Nanobody substitutions at the surface of an actinomycete acyl carrier protein

The target, an acyl carrier protein from Actinomycetes: MSPSPVVRTDAAGIADWLHGRIAAFADLAPDSFTDEARFTDLGFTSVYALVLCGEIEDTFGIEVEPNMIWDYPTVRELAAALAELP

The starting nanobody: QVQLVESGGGLVQPGGSLRLSCAASGFGFTVRRMGWYRQAPGKQRELVARFRSTGSTKYADSVKGRFTISGDNAKNTVYLQMNSLKPEDTAVYYCNALVRFLGPPLEVADYWGQGTQVTVSS

The two are predicted to dock like this:
Amino acid sequence: MSPSPVVRTDAAGIADWLHGRIAAFADLAPDSFTDEARFTDLGFTSVYALVLCGEIEDTFGIEVEPNMIWDYPTVRELAAALAELP
Amino acid sequence: QVQLVESGGGLVQPGGSLRLSCAASGFGFTVRRMGWYRQAPGKQRELVARFRSTGSTKYADSVKGRFTISGDNAKNTVYLQMNSLKPEDTAVYYCNALVRFLGPPLEVADYWGQGTQVTVSS
């Protein structure tokens, strides 16, 4: 059994990961939005926020409260916040 | 390099018990989560139990009340006590650990053990 792909835990690496996940959720081309776009402008619903929290927890092993998505409502802001968690 | 070392599998009669253990060895990481998955022939791998370094646990519905996961963060070790074993518990049990590397590049990665066979049969 091979190890899963590694994922970076610095802000830039988390942002890259978030960008790709959000593009996949929203069926968007990766070049169609920037990390400064607000999640609500990308069509995020409460359901998407909960799915994203679960994927963050599965990938990085940290618990994410649902309101964190709204407190840090862009890829850049959320990645920075996640990079600071122990 | 991270290595997971599993032990404790074997053959047991229905109603019996087994205790699995798994230790993550190596340097330069902390463990954020450890757990056990199982895969029976012809089936998808499924979560059995998960232990986070915070102490929180999660169990598959099929094992609640029979299996108990516990951990020793100082030793990067997780244990699975399996009681009241049933034939449907027969599977290869895989240890999983999510590790956070402390030095550059800063990363998380999942590691998997090679698996230990648990067989429940009369």

The site combines the target's N-terminal stretch, including the strand V6 to R8, with an acidic helix end, E57 to F60, and the loop G61 to E63. The nanobody's CDR3 lies along the strand, pairing backbone to backbone, while CDR1 and CDR2 face the helix end. Numbering is sequential along each chain, with no antibody scheme applied. All structures and binding outcomes here are computed, not measured. Each mutant is compared with the parent sequence, the best design up to that point.

R52F, in CDR2, ranks higher and becomes the parent sequence. The arginine forms a salt bridge with the target's E57, whereas phenylalanine rests against E57, G61 and E63. The binder's R50 and K58 now pair with E57, so the likely gain is a broad ring contact with the acid still compensated.

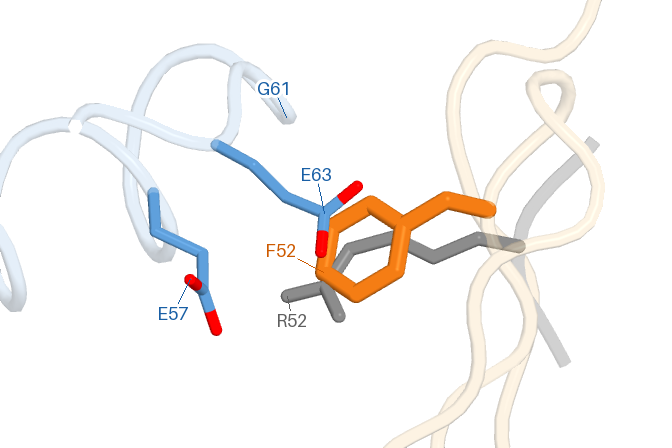
R52F beside target E57, G61 and E63, with the old side chain gray, the new one orange and target residues blue. Each close-up shows one of several predicted models, with close polar atoms joined by dashes; some don't hold up in repeat predictions, and the text doesn't count them.

F52Y with L106Q leaves the ranking about the same, and neither is kept. Tyrosine retains the ring contacts and adds a hydrogen bond to the target's E57, with no evident benefit. In CDR3, Q106 bonds to the target's T9 through its backbone, just as leucine does.

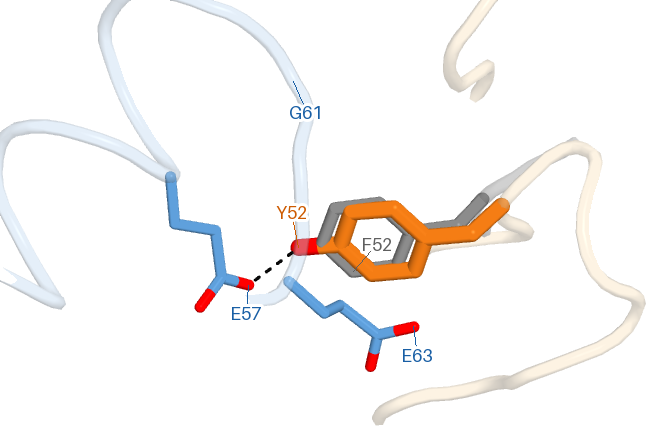
F52Y with target E57, G61 and E63.

R33M, in CDR1, is predicted to be severely damaging. The arginine hydrogen bonds to the target backbone at E57 and D58 and touches G61, but the mutant cannot be placed reliably on the target. Helix ends expose carbonyl oxygens, and methionine has no side-chain donor to offer them, which may explain the loss.

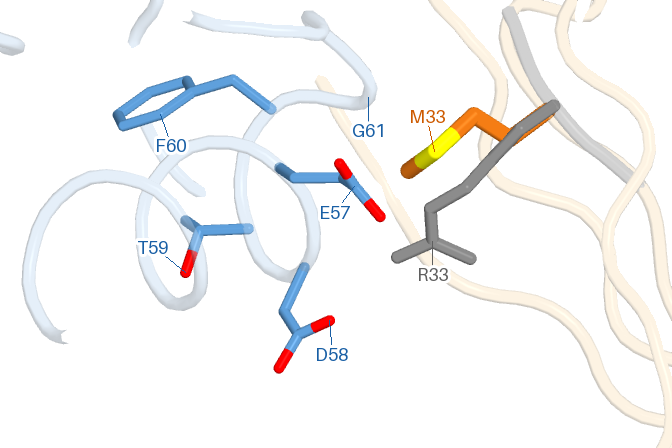
R33M laid onto the parent's pose, near target E57 to G61.

Next door, R32W ranks far lower. The binder's R32 hydrogen bonds to the backbone of target F60 and lies against G61 and I62. With tryptophan there is no dependable model of the complex. A rigid, bulky ring may be unable to reproduce arginine's reach.

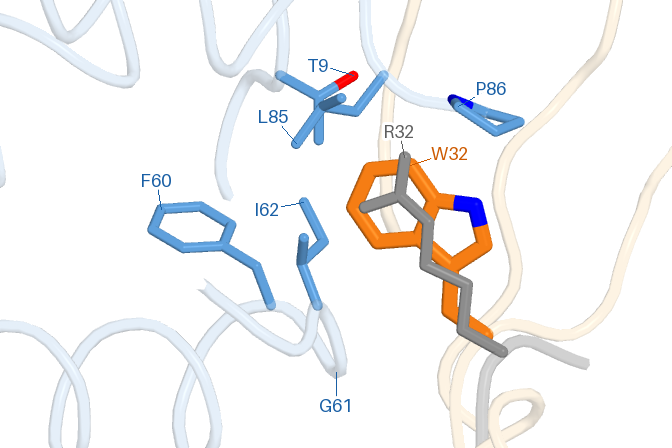
R32W near target F60, G61 and I62.

R32H is also predicted to bind much worse, again with an uncertain placement. Since the smaller ring fails too, bulk alone is an unlikely explanation. Arginine's length, flexibility and positive charge probably suit its bond to the target's F60 backbone.

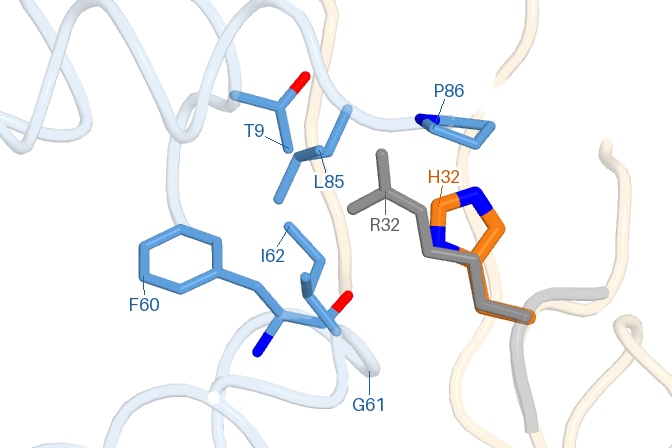
R32H near target F60, G61 and I62.

L98G, in CDR3, drops far down the ranking. Leucine sits against the target's T59 and F60, and the glycine mutant has no well-defined binding position. Removing the side chain presumably gives up hydrophobic contact and may also loosen the base of the loop.

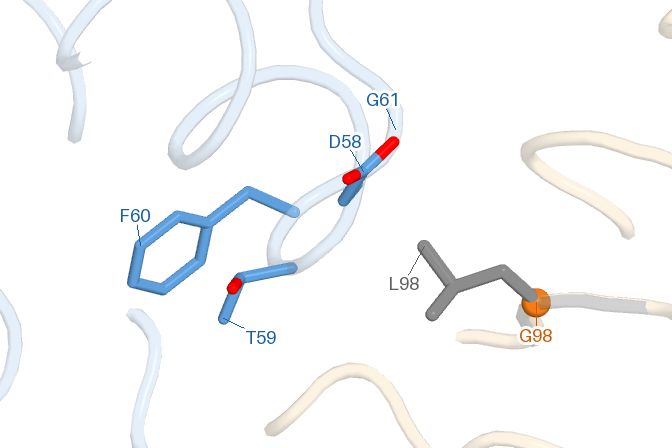
L98G laid onto the parent's pose, beside target D58 to G61.

D110S, later in CDR3, is predicted to be advantageous and is carried forward. Aspartate bonds to the target's S4 through the backbone, and serine extends that hydrogen bonding, bringing in its side chain. Elsewhere, the binder's K58 gains a salt bridge to target E63, while its T54 loses a hydrogen bond there. Shedding a negative charge near an acidic target may also help.

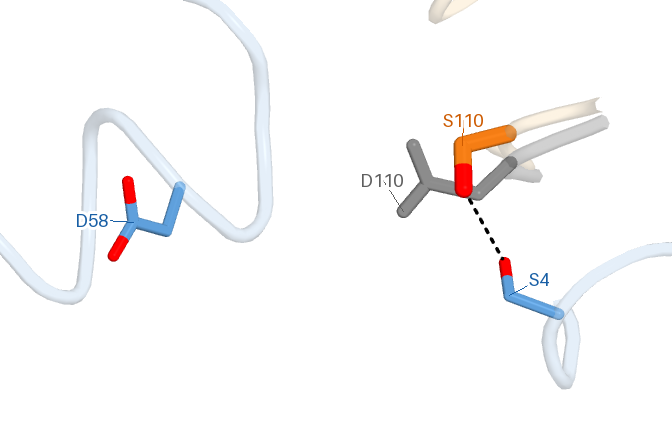
D110S with target S4 and D58.

Together, S56Y and S110N rank lower. In CDR2, S56 trades its hydrogen bond to the target's E63 for a ring contact, and the binder's F52 and K58 lose touch with that glutamate. N110 only grazes target P3 and S4, giving up serine's hydrogen bonds. Either substitution could be responsible, and both are dropped.

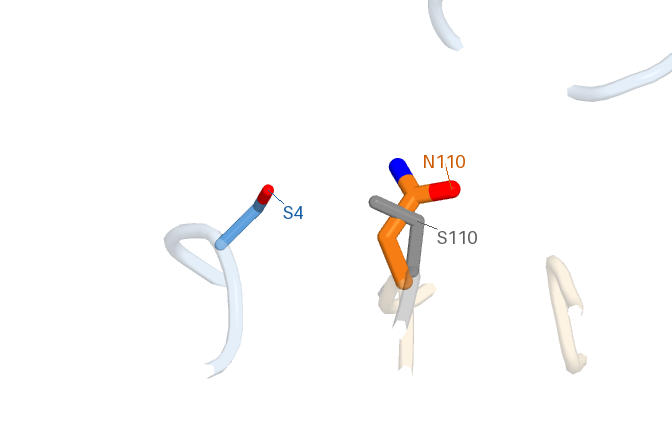
S110N beside target S4.

With R33Y the nanobody is predicted to bind better, giving a new parent sequence. Arginine bonds to the target backbone at E57 and D58. Tyrosine keeps the D58 bond and lays its ring against D58 and G61. Positive charge is therefore dispensable here, and a donor on a flat ring appears to serve better. The gain comes even though the binder's R32 loses its bonds to the target's C-terminus and K58 its salt bridge to E63.

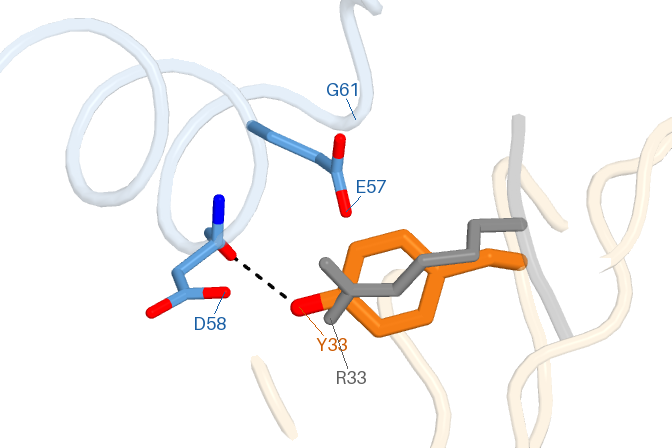
R33Y with target E57, D58 and G61.

S110V is predicted to be tolerated, without improving on serine, which stays. Both residues make the same backbone hydrogen bonds to the target's S4. This suggests that the earlier gain at this position owes more to removing aspartate than to adding a hydroxyl.

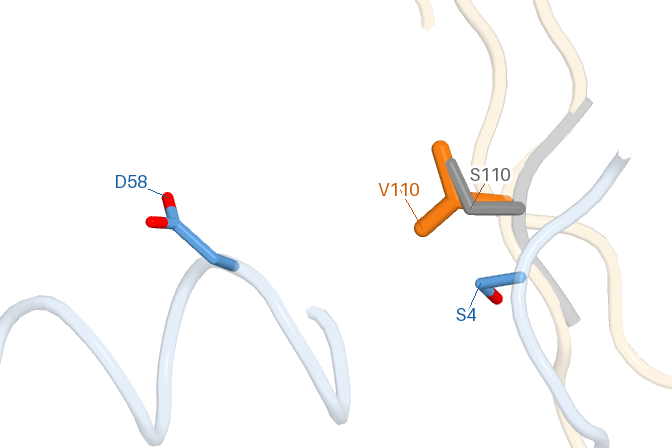
S110V with target S4 and D58.

F52N ranks much lower. Asparagine hydrogen bonds to the target's E63 but gives up phenylalanine's broad contact across E57 and E63. Although these target residues are charged, their side chains also present carbon surface, and covering it seems to matter more than adding a polar bond.

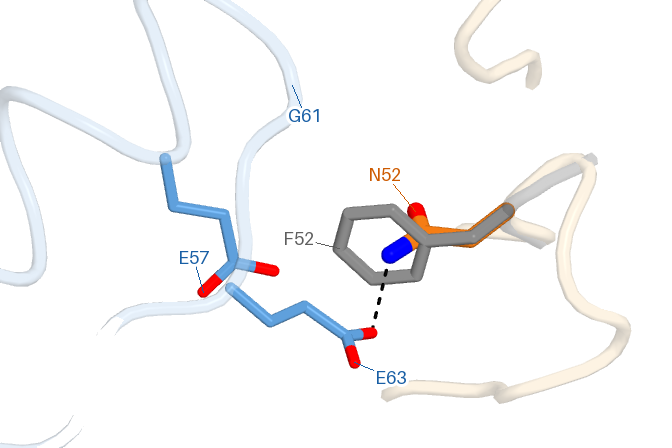
F52N with target E57, G61 and E63.

The CDR3 pair R100S and L106P ranks higher, and both enter the parent sequence. R100 only brushes the target's T9, and serine makes no lasting contact. Proline preserves leucine's backbone bonds to T9 and adds contact with D10. The binder's P105 now meets target R8, although V108 loses target F60 and Y111 loses target P3. Proline may stiffen the loop, or removing a poorly engaged arginine may help, but this mutant cannot separate the two.

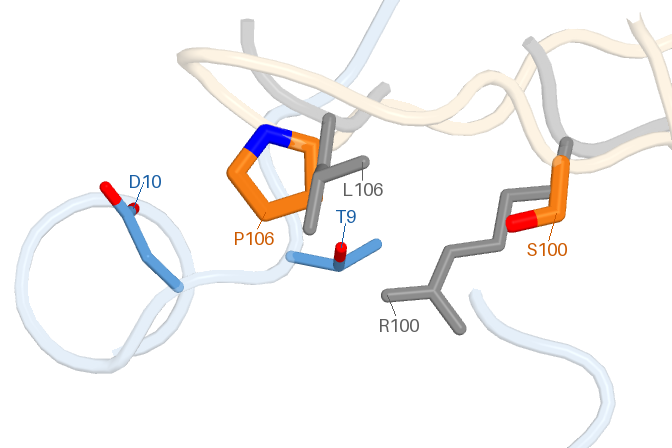
L106P and R100S near target T9 and D10.

S56N with V108W is predicted to be highly damaging. In the parent, S56 hydrogen bonds to the target's E63, while V108 pairs with the backbone of target V7 and nestles against V7 and T9. The mutant yields no trustworthy arrangement of the two proteins. Tryptophan could crowd the strand pairing, though asparagine may share the blame.

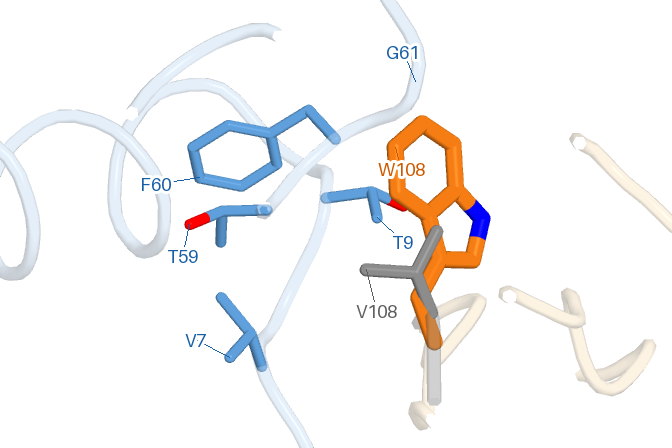
V108W near target V7, T9 and F60.

P106I makes little difference to the ranking, so proline is retained. Isoleucine keeps the backbone bonds to the target's T9 and loses the D10 contact, while the binder's Y111 regains target P3. Neither proline's rigidity nor its contact with D10 appears essential.

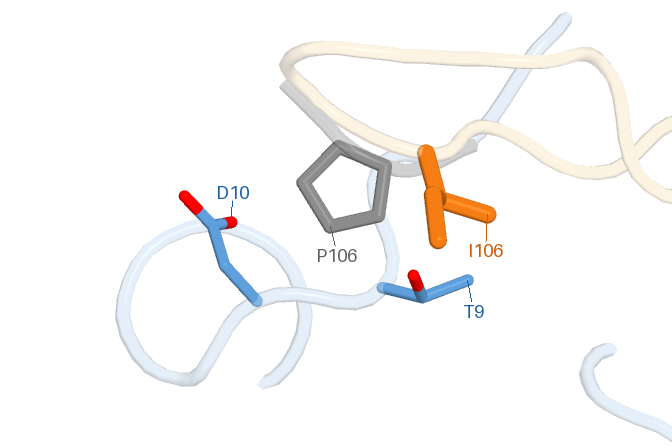
P106I with target T9 and D10.

Y33L is predicted to bind far worse. Leucine still touches the target's G61 but loses both the contact with D58 and the hydrogen bond to its backbone. Arginine and tyrosine can donate that bond, whereas methionine and leucine cannot, so a donor looks like the central requirement.

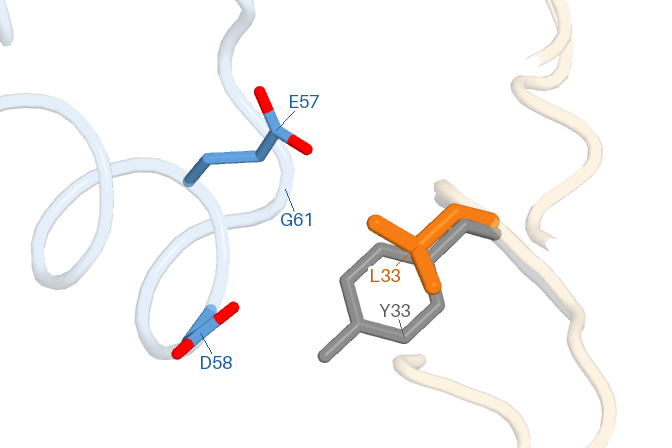
Y33L with target E57, D58 and G61.

S110L ranks about level with the parent and is not adopted. Like serine, leucine keeps a backbone hydrogen bond to the target's S4, consistent with a position that accepts uncharged side chains of different sizes.

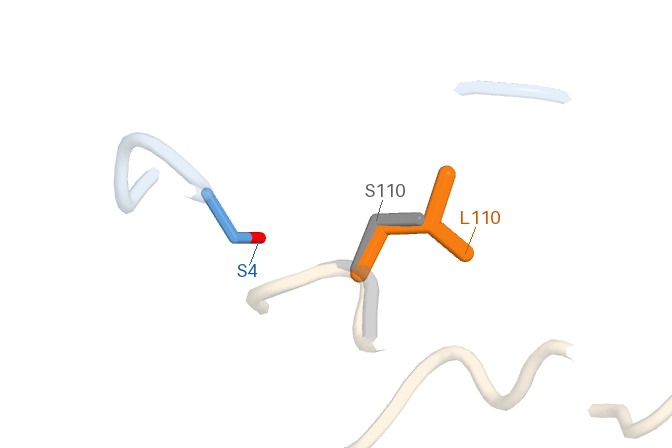
S110L beside target S4.

The best design carries R33Y, R52F, R100S, L106P and D110S. It ranks far above the starting nanobody, and its interface is predicted with confidence.

Its sequence: QVQLVESGGGLVQPGGSLRLSCAASGFGFTVRYMGWYRQAPGKQRELVARFFSTGSTKYADSVKGRFTISGDNAKNTVYLQMNSLKPEDTAVYYCNALVSFLGPPPEVASYWGQGTQVTVSS

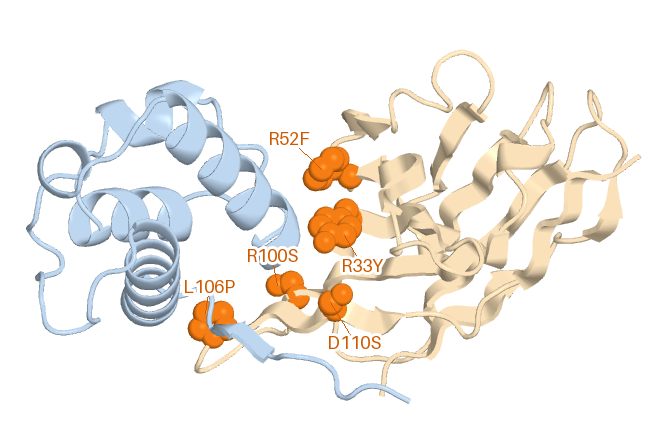
The final complex, with the target pale blue, the binder pale orange and side chains that differ from the start as orange spheres.

At the target's helix end, the predictions favor hydrogen-bond donors that reach the backbone: the binder's R32 for F60, and a tyrosine at 33 for D58. They also favor an aromatic ring at binder position 52 across target E57 and E63, and leucine at 98 against target T59 and F60. Around these, the binder's R50 and K58 pair with the acidic patch and its S56 bonds to target E63.

Along the target's N-terminal stretch, the predictions favor preserving the CDR3 backbone bonds to S4, V7 and T9. Binder position 106 accepts several side chains, and 110 does well with serine, valine or leucine in place of aspartate. The substitutions to avoid are tryptophan or histidine at 32, methionine or leucine at 33, asparagine at 52 and glycine at 98. Larger residues at 56 and 108, and asparagine at 110, also warrant caution, though they appear only in double mutants.